# An antibody Fv against a MoaD/ThiS family protein

The target was a protein from a Thorarchaeota archaeon, belonging to the MoaD/ThiS family of small sulfur carriers. The site spanned strand and helix surfaces, neighboring loops and the glycine-rich C-terminal tail.

Target sequence: MRVQVKLYATLREYAAPDNEIGASFEVQLIGNALEDLFKQLGFGMERAKIVMINGGSVVDLSTQLNEDDLVLIFPPVGGGVV

Starting binder: VH: QVQLQHSGGGLEQPGGSLRISCAASGFTVSDYYMSWVRQAPGKGLQWVSTISDDGSHTHYADSVRGRFTVSRDTSKNMVYLQMNSLRVEDTALYYCVKEESDDAFWGQGTLVTVSS VL: DIQMTQSPATLSVSPGETVTLSCRASQSIFFMVAWYRHKAGQAPMILVSGANKRASGAPARFSGSGYGTEFTLTITSLQSEDFAVYYCLQLVEFPFTFGQGTKVEVK

The two are predicted to dock like this:
Amino acid sequence: MRVQVKLYATLREYAAPDNEIGASFEVQLIGNALEDLFKQLGFGMERAKIVMINGGSVVDLSTQLNEDDLVLIFPPVGGGVV
Amino acid sequence: QVQLQHSGGGLEQPGGSLRISCAASGFTVSDYYMSWVRQAPGKGLQWVSTISDDGSHTHYADSVRGRFTVSRDTSKNMVYLQMNSLRVEDTALYYCVKEESDDAFWGQGTLVTVSS
Amino acid sequence: DIQMTQSPATLSVSPGETVTLSCRASQSIFFMVAWYRHKAGQAPMILVSGANKRASGAPARFSGSGYGTEFTLTITSLQSEDFAVYYCLQLVEFPFTFGQGTKVEVK
Repeated sequence: MRVQVKLYATLREYAAPDNEIGASFEVQLIGNALEDLFKQLGFGMERAKIVMINGGSVVDLSTQLNEDDLVLIFPPVGGGVV
Repeated sequence: QVQLQHSGGGLEQPGGSLRISCAASGFTVSDYYMSWVRQAPGKGLQWVSTISDDGSHTHYADSVRGRFTVSRDTSKNMVYLQMNSLRVEDTALYYCVKEESDDAFWGQGTLVTVSS
Repeated sequence: DIQMTQSPATLSVSPGETVTLSCRASQSIFFMVAWYRHKAGQAPMILVSGANKRASGAPARFSGSGYGTEFTLTITSLQSEDFAVYYCLQLVEFPFTFGQGTKVEVK
């Protein structure tokens, strides 16, 4: 399935190589859970403080994604891992 | 205790080069994002550069991109800012910053003066 | 680049007063703002991160709020060390940008 992802601040290191600041990029997701998206992006949930799907906050890695969902991922403030 | 000890500041001519350094103690630089922030005389704070915790990504303000290089030496627990093609507007107090999830720790800064 | 605009530019107040400082972003930064106090001759000190989370070394009299484009820092019972310049900082995207500062000075 296809989802749209926005990575903020330090997490933009994991964005598509040509992704511009403030732009989403497409992920052709293998699987259908938020956990599968983290695996494909190449970083664990410990680097994400907040995840929003279509404007709603989520905390569960088993959350099911749908075609064309917009997923926003925010790091801890300051960019580090606690 | 976390400490950030600055060195390498001084006077340079426009077009010159200078490397400033930040020695960290009380933590390992490769566990954290490290930033440089500067304050020109009579001006506010300006972010300059950030290096990622694993060293694989560097980021620069537009005004310094292509002239400044942030780097580190993890064996010495040091962060560096190599400043080339210096301009008068680069004159500032330069701070090294340890970035954390809900906090940040700043050194006392080192003064760089660029004048002819 | 995201512009951060602080108001007022200067605030003249007496010790013990409660003050509120404002910061506006040119586009949504969600909650990704930090507040700093900078006294002359000292390193800047972080007070608040994530819009409303007090930093570990910050006195309890500091509190932050806001989401999106408008943010505030409130200082209750202002102390002598609080006469300083205050900066907001957006941390949502590079280049990270500070506001121009609010100077809080003794009346």

All structures and binding outcomes here came from computation, and none was measured. HC and LC denote the binder's heavy and light chains, each numbered sequentially. Every mutant was built on and compared with the reference, the best design up to that point.

## The binder's CDR loops

The first mutant combined HC Y33→H in CDR-H1 with HC S52→K in CDR-H2. The starting design had no reliable pose, so neither old residue had known partners. Set against the reference, the mutant was indistinguishable in predicted binding. It also lacked a dependable pose and was set aside.

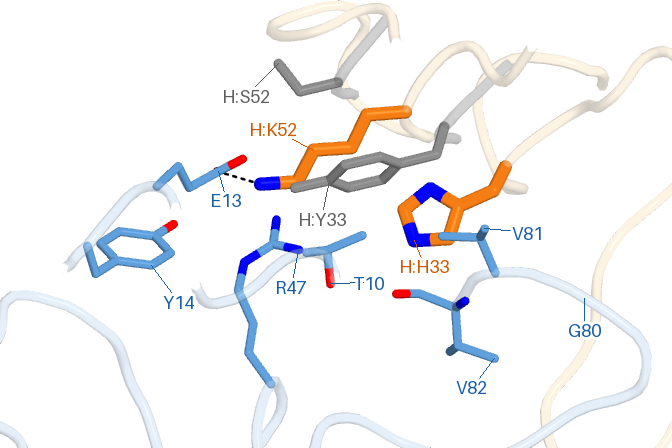
HC Y33→H and S52→K near target T10, E13 and R47, with old side chains gray, new ones orange and target residues blue. Each close-up shows one of several predicted models, with close polar atoms joined by dashes; the description keeps to bonds found in a majority of the models.

Next came HC S101→F in CDR-H3 and LC V92→A in CDR-L3, again without known contacts. With these in place, the model had the binder underperforming the reference. The pose remained uncertain, leaving no structural explanation.

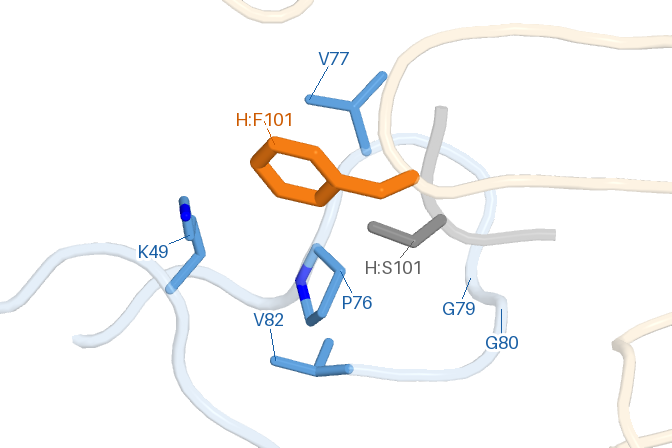
HC S101→F near target K49, P76 and V77.

HC E99→Y and D102→E changed CDR-H3 residues whose partners were equally unknown. Together they weakened the predicted association. No trustworthy pose emerged, and their effects could not be separated.

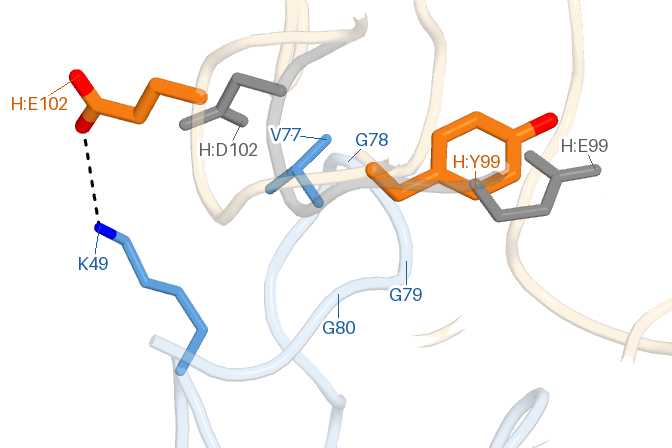
HC E99→Y and D102→E near target K49, V77 and G78.

LC K53→Y in CDR-L2 was paired with LC V92→L, still without assigned contacts. Predicted affinity improved, and this mutant became the reference. A pose now emerged, with LC L92 against target Y8 and F74 and its backbone hydrogen-bonded to that of target A9. LC Y53 made no consistent contact. Leucine's longer reach may have suited the aromatic patch, although neither mutation was tested alone.

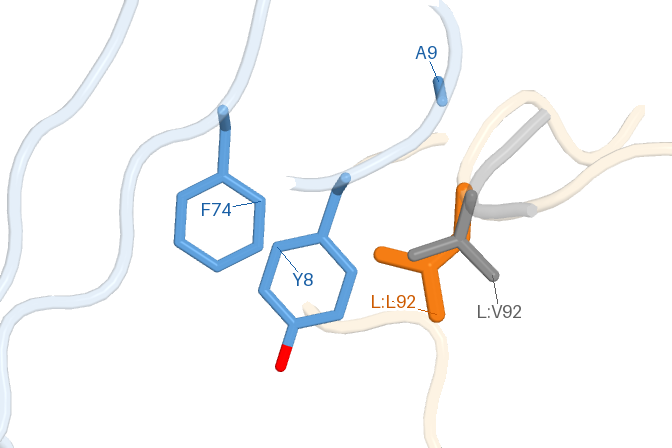
LC V92→L beside target Y8, A9 and F74.

## The target's charged and aromatic patches

HC H57→N replaced a histidine that lay against and hydrogen-bonded to target E13, while LC F30→K replaced a ring resting on target L72 and F74. Under these mutations, modelled binding was far worse. The pose became unreliable. A charged lysine plausibly suited the hydrophobic patch poorly, but the shorter asparagine could also have contributed.

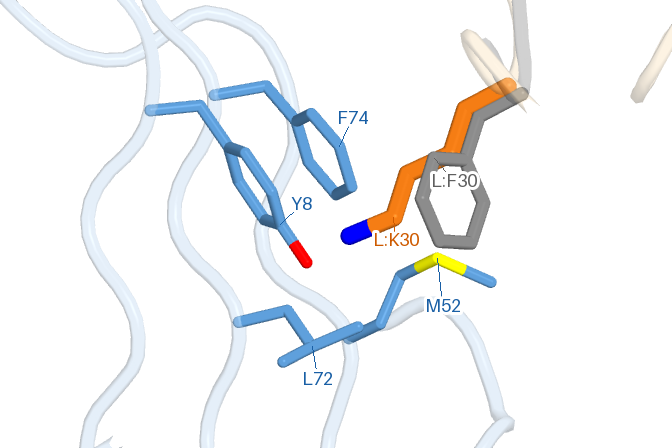
LC F30→K, overlaid on the earlier design's pose, with target Y8, M52, L72 and F74.

HC D53→N altered an aspartate that formed a salt bridge with target R47. In predicted binding, this mutant was impaired. The asparagine only grazed target V81, and HC Y33 lost contact with target G80. Since the two side chains are similar in shape, the missing charge was the likely cause.

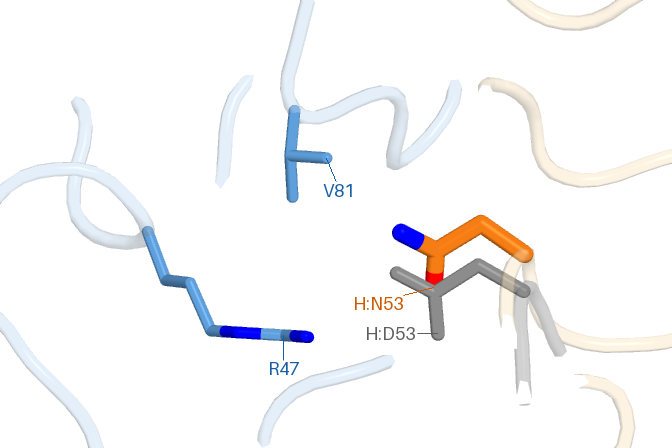
HC D53→N with target R47 and V81.

HC S101→D and D102→N were made together. The serine had touched target P76, while the aspartate had a salt bridge to target K49 and a backbone hydrogen bond to target V77. Compared with the reference, the mutant showed superior predicted binding and replaced it. HC D101 took over the salt bridge and packed against target K49 and P76, while HC N102 only brushed K49 and V77. The acid may have been better placed one position earlier.

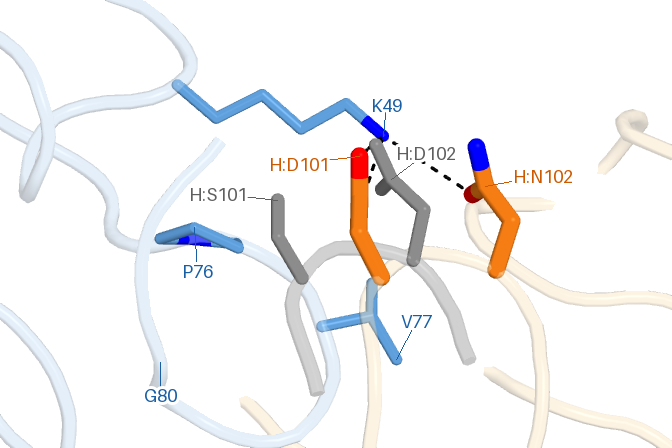
HC S101→D and D102→N with target K49, P76 and V77.

LC E93→F changed a glutamate lying against target I21. With it in place, the binder was predicted to underperform the reference. The ring reached target Y8, R12, I21 and G22, but LC L92 lost target F74 and LC F96 lost target A9. The added bulk seemed to gain local contact at its neighbors' expense.

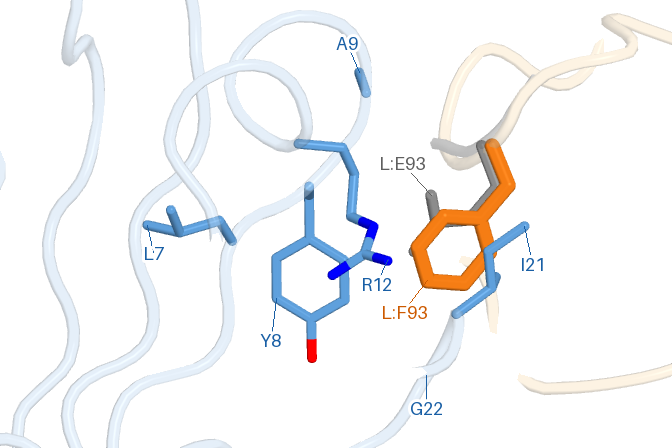
LC E93→F with target Y8, R12, I21 and G22.

## Along the target's tail

LC L91→Y replaced a leucine that only skimmed target A9 and V77. It strengthened the predicted association and was carried forward. The tyrosine packed against target V77, backbone hydrogen bonds formed from HC E100 to target G78 and from HC D101 to target V77, and HC H59 bonded to target E13. The larger ring probably helped seat the tail against CDR-H3.

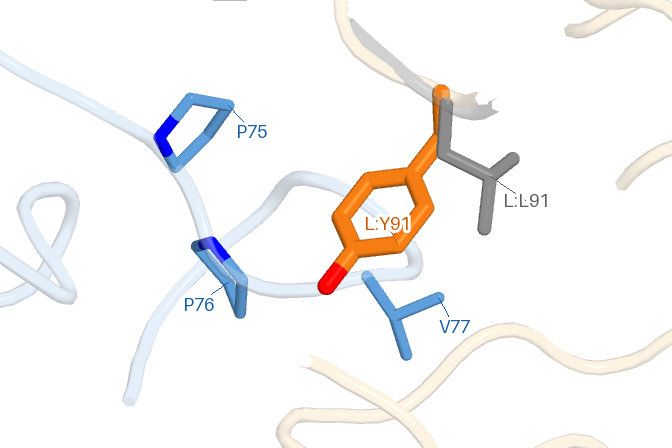
LC L91→Y with target P75, P76 and V77.

HC D101→G removed the side chain bridging to target K49, at a residue that also touched target P76 and V82 and bonded to the V77 backbone. Computed affinity worsened sharply. No reliable pose remained, perhaps because glycine both removed the charge pair and loosened the loop.

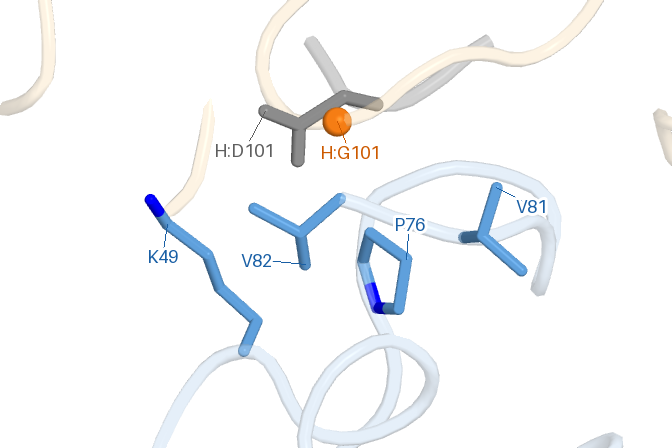
HC D101→G with target K49, P76, V81 and V82.

LC Y91→A took away the ring lying on target V77. Under this mutation, predicted binding was worse. The alanine touched target G80 instead, and HC Y33 shifted from target G79 and G80 to V81 and V82. The tail apparently rearranged without the ring, consistent with tyrosine outperforming leucine here too.

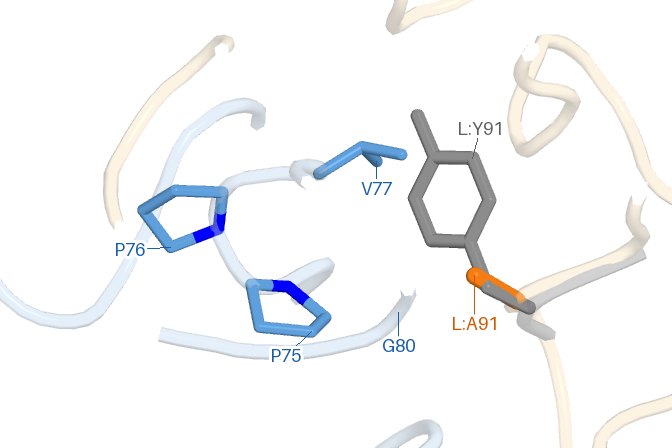
LC Y91→A with target P76, V77 and G80.

HC D53→G removed the partner of target R47, and LC M32→L changed a residue contacting target F74 and P75. The mutant's modelled binding was severely impaired. Its pose was uncertain. Losing the salt bridge could account for some of this, as with asparagine, so leucine's own effect remained unknown.

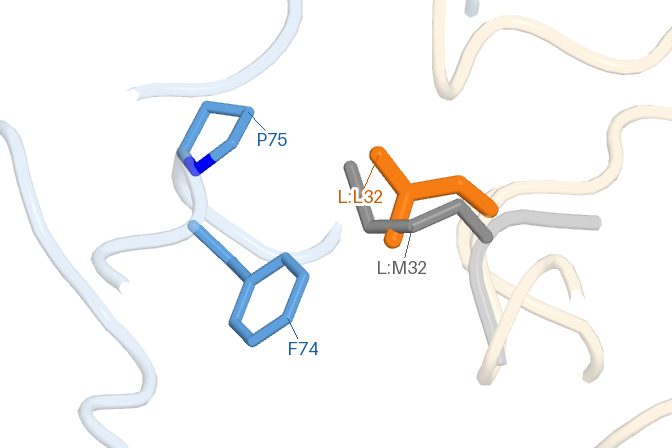
LC M32→L with target F74 and P75.

HC E99→Y was then tried alone, replacing a glutamate that touched target G78. Set against the reference, it proved superior in predicted binding and was kept. The tyrosine covered target V77 and G78, and LC I46 also reached V77. The backbone bonds from HC E100 and D101 to target G78 and V77 disappeared, and D101 bonded to target V81 instead. A ring probably suited this uncharged stretch better than an acid. The earlier loss with this mutation had included HC D102→E and a background without a settled pose.

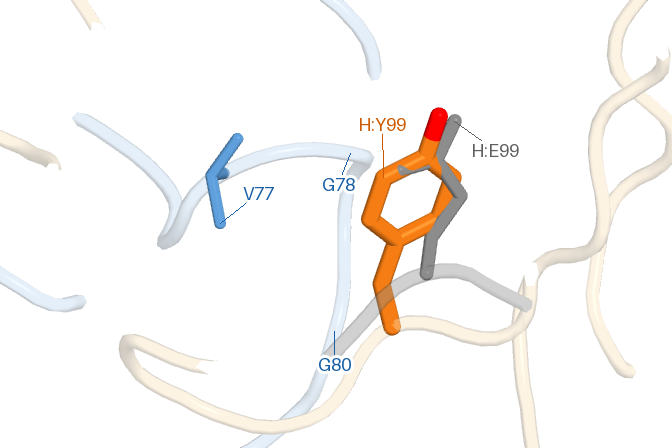
HC E99→Y with target V77, G78 and G80.

## The LC face and CDR-H2

LC L92→I altered the residue touching target Y8, F74 and the A9 backbone, and LC F96→R replaced a ring on target A9. With both in place, the binder was expected to fall far short of the reference. It had no dependable pose. Either isoleucine's branching near the backbone or arginine's charge at a nonpolar contact could have been responsible.

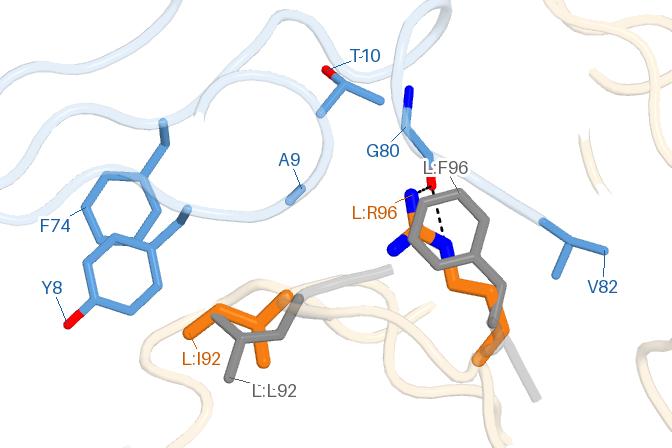
LC L92→I and F96→R with target Y8, A9, T10 and F74.

LC S49→I enlarged a framework residue lying against target V77. It greatly weakened the predicted association. The isoleucine touched target V77 and V82, but HC Y99 lost both V77 and G78. The larger side chain probably pushed the tail out of position.

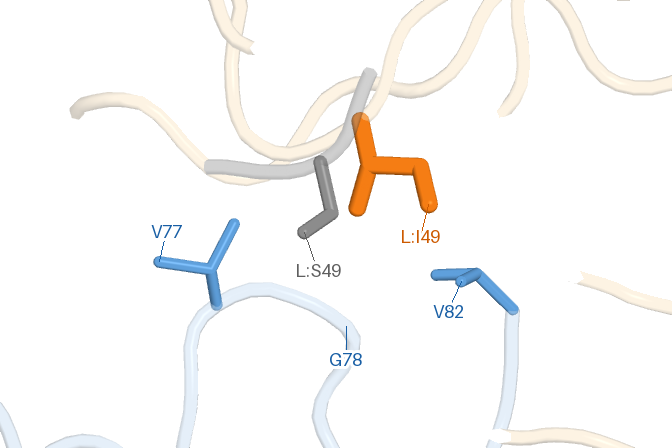
LC S49→I with target V77, G78 and V82.

HC D53→Q again changed the salt-bridge partner of target R47. Predicted affinity worsened greatly. The glutamine made only glancing contact with target R47 and V82, and a new hydrogen bond from HC Y33 to R47 evidently did not compensate. Every replacement tried here lacked the negative charge, which pointed to that charge as the requirement.

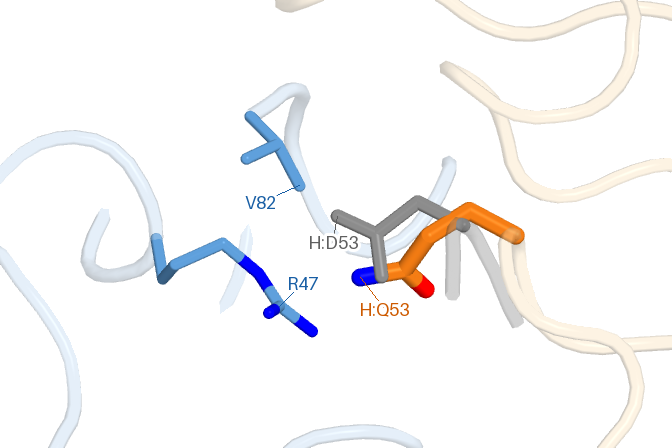
HC D53→Q with target R47 and V82.

LC G50→T added a side chain at a CDR-L2 position with no consistent target contact. Under this mutation, modelled binding was better, and the mutant became the reference. The threonine packed against target I50 and LC F31 gained target M52, although HC D101 lost its backbone bond to target V81. Threonine likely filled a small gap over the hydrophobic strand.

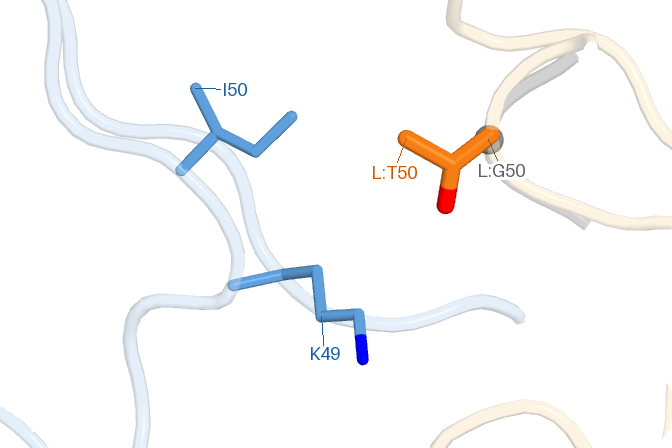
LC G50→T with target K49 and I50.

LC S49→H put a ring in place of the serine beside target V77. This mutant's predicted binding was badly impaired. The histidine still touched V77, while HC D101 lost target V82. That small change hardly explained the drop, but the similar outcome with isoleucine suggested limited room.

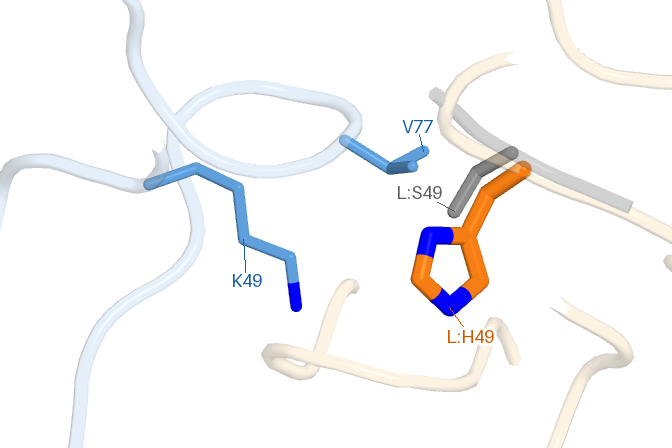
LC S49→H with target K49 and V77.

## The whole interface

The best design overall carried HC E99→Y, S101→D and D102→N with LC G50→T, K53→Y, L91→Y and V92→L. It had a confidently modelled interface and far better predicted binding than the start.

Final binder: VH: QVQLQHSGGGLEQPGGSLRISCAASGFTVSDYYMSWVRQAPGKGLQWVSTISDDGSHTHYADSVRGRFTVSRDTSKNMVYLQMNSLRVEDTALYYCVKYEDNDAFWGQGTLVTVSS VL: DIQMTQSPATLSVSPGETVTLSCRASQSIFFMVAWYRHKAGQAPMILVSTANYRASGAPARFSGSGYGTEFTLTITSLQSEDFAVYYCLQYLEFPFTFGQGTKVEVK

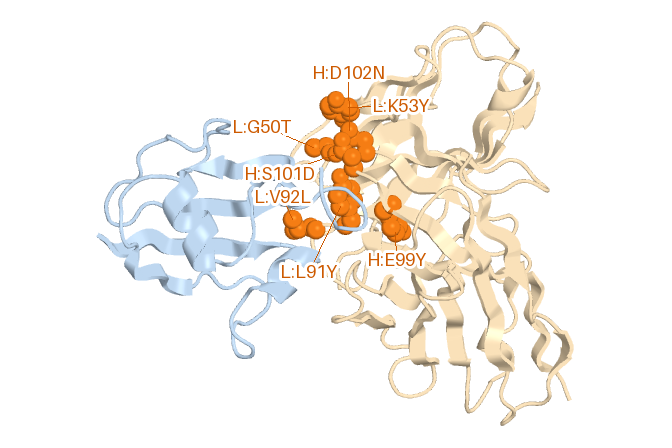
The final complex, with the target pale blue, the binder pale orange and side chains that differ from the start as orange spheres.

The predictions favored hydrophobic cover for target Y8, A9, I50, M52, L72 and F74. LC F30, F31, M32, L92, F94 and F96 supplied it, helped by a compact threonine at LC 50, although few of these were tested singly. Along the tail, they favored tyrosines at LC 91 and HC 99 against target V77, with a small serine at LC 49.

For the target's charges, they favored aspartate at HC 53 for target R47 and at HC 101 for target K49, which also hydrogen-bonded to HC N102. Target E13 was met by HC Y33, H57 and H59.

The predictions argued against removing either aspartate, shrinking LC 91, enlarging LC 49 or placing a bulky ring at LC 93. Positive charges at LC 30 and 96 also looked unfavorable, though each was tried only alongside another mutation.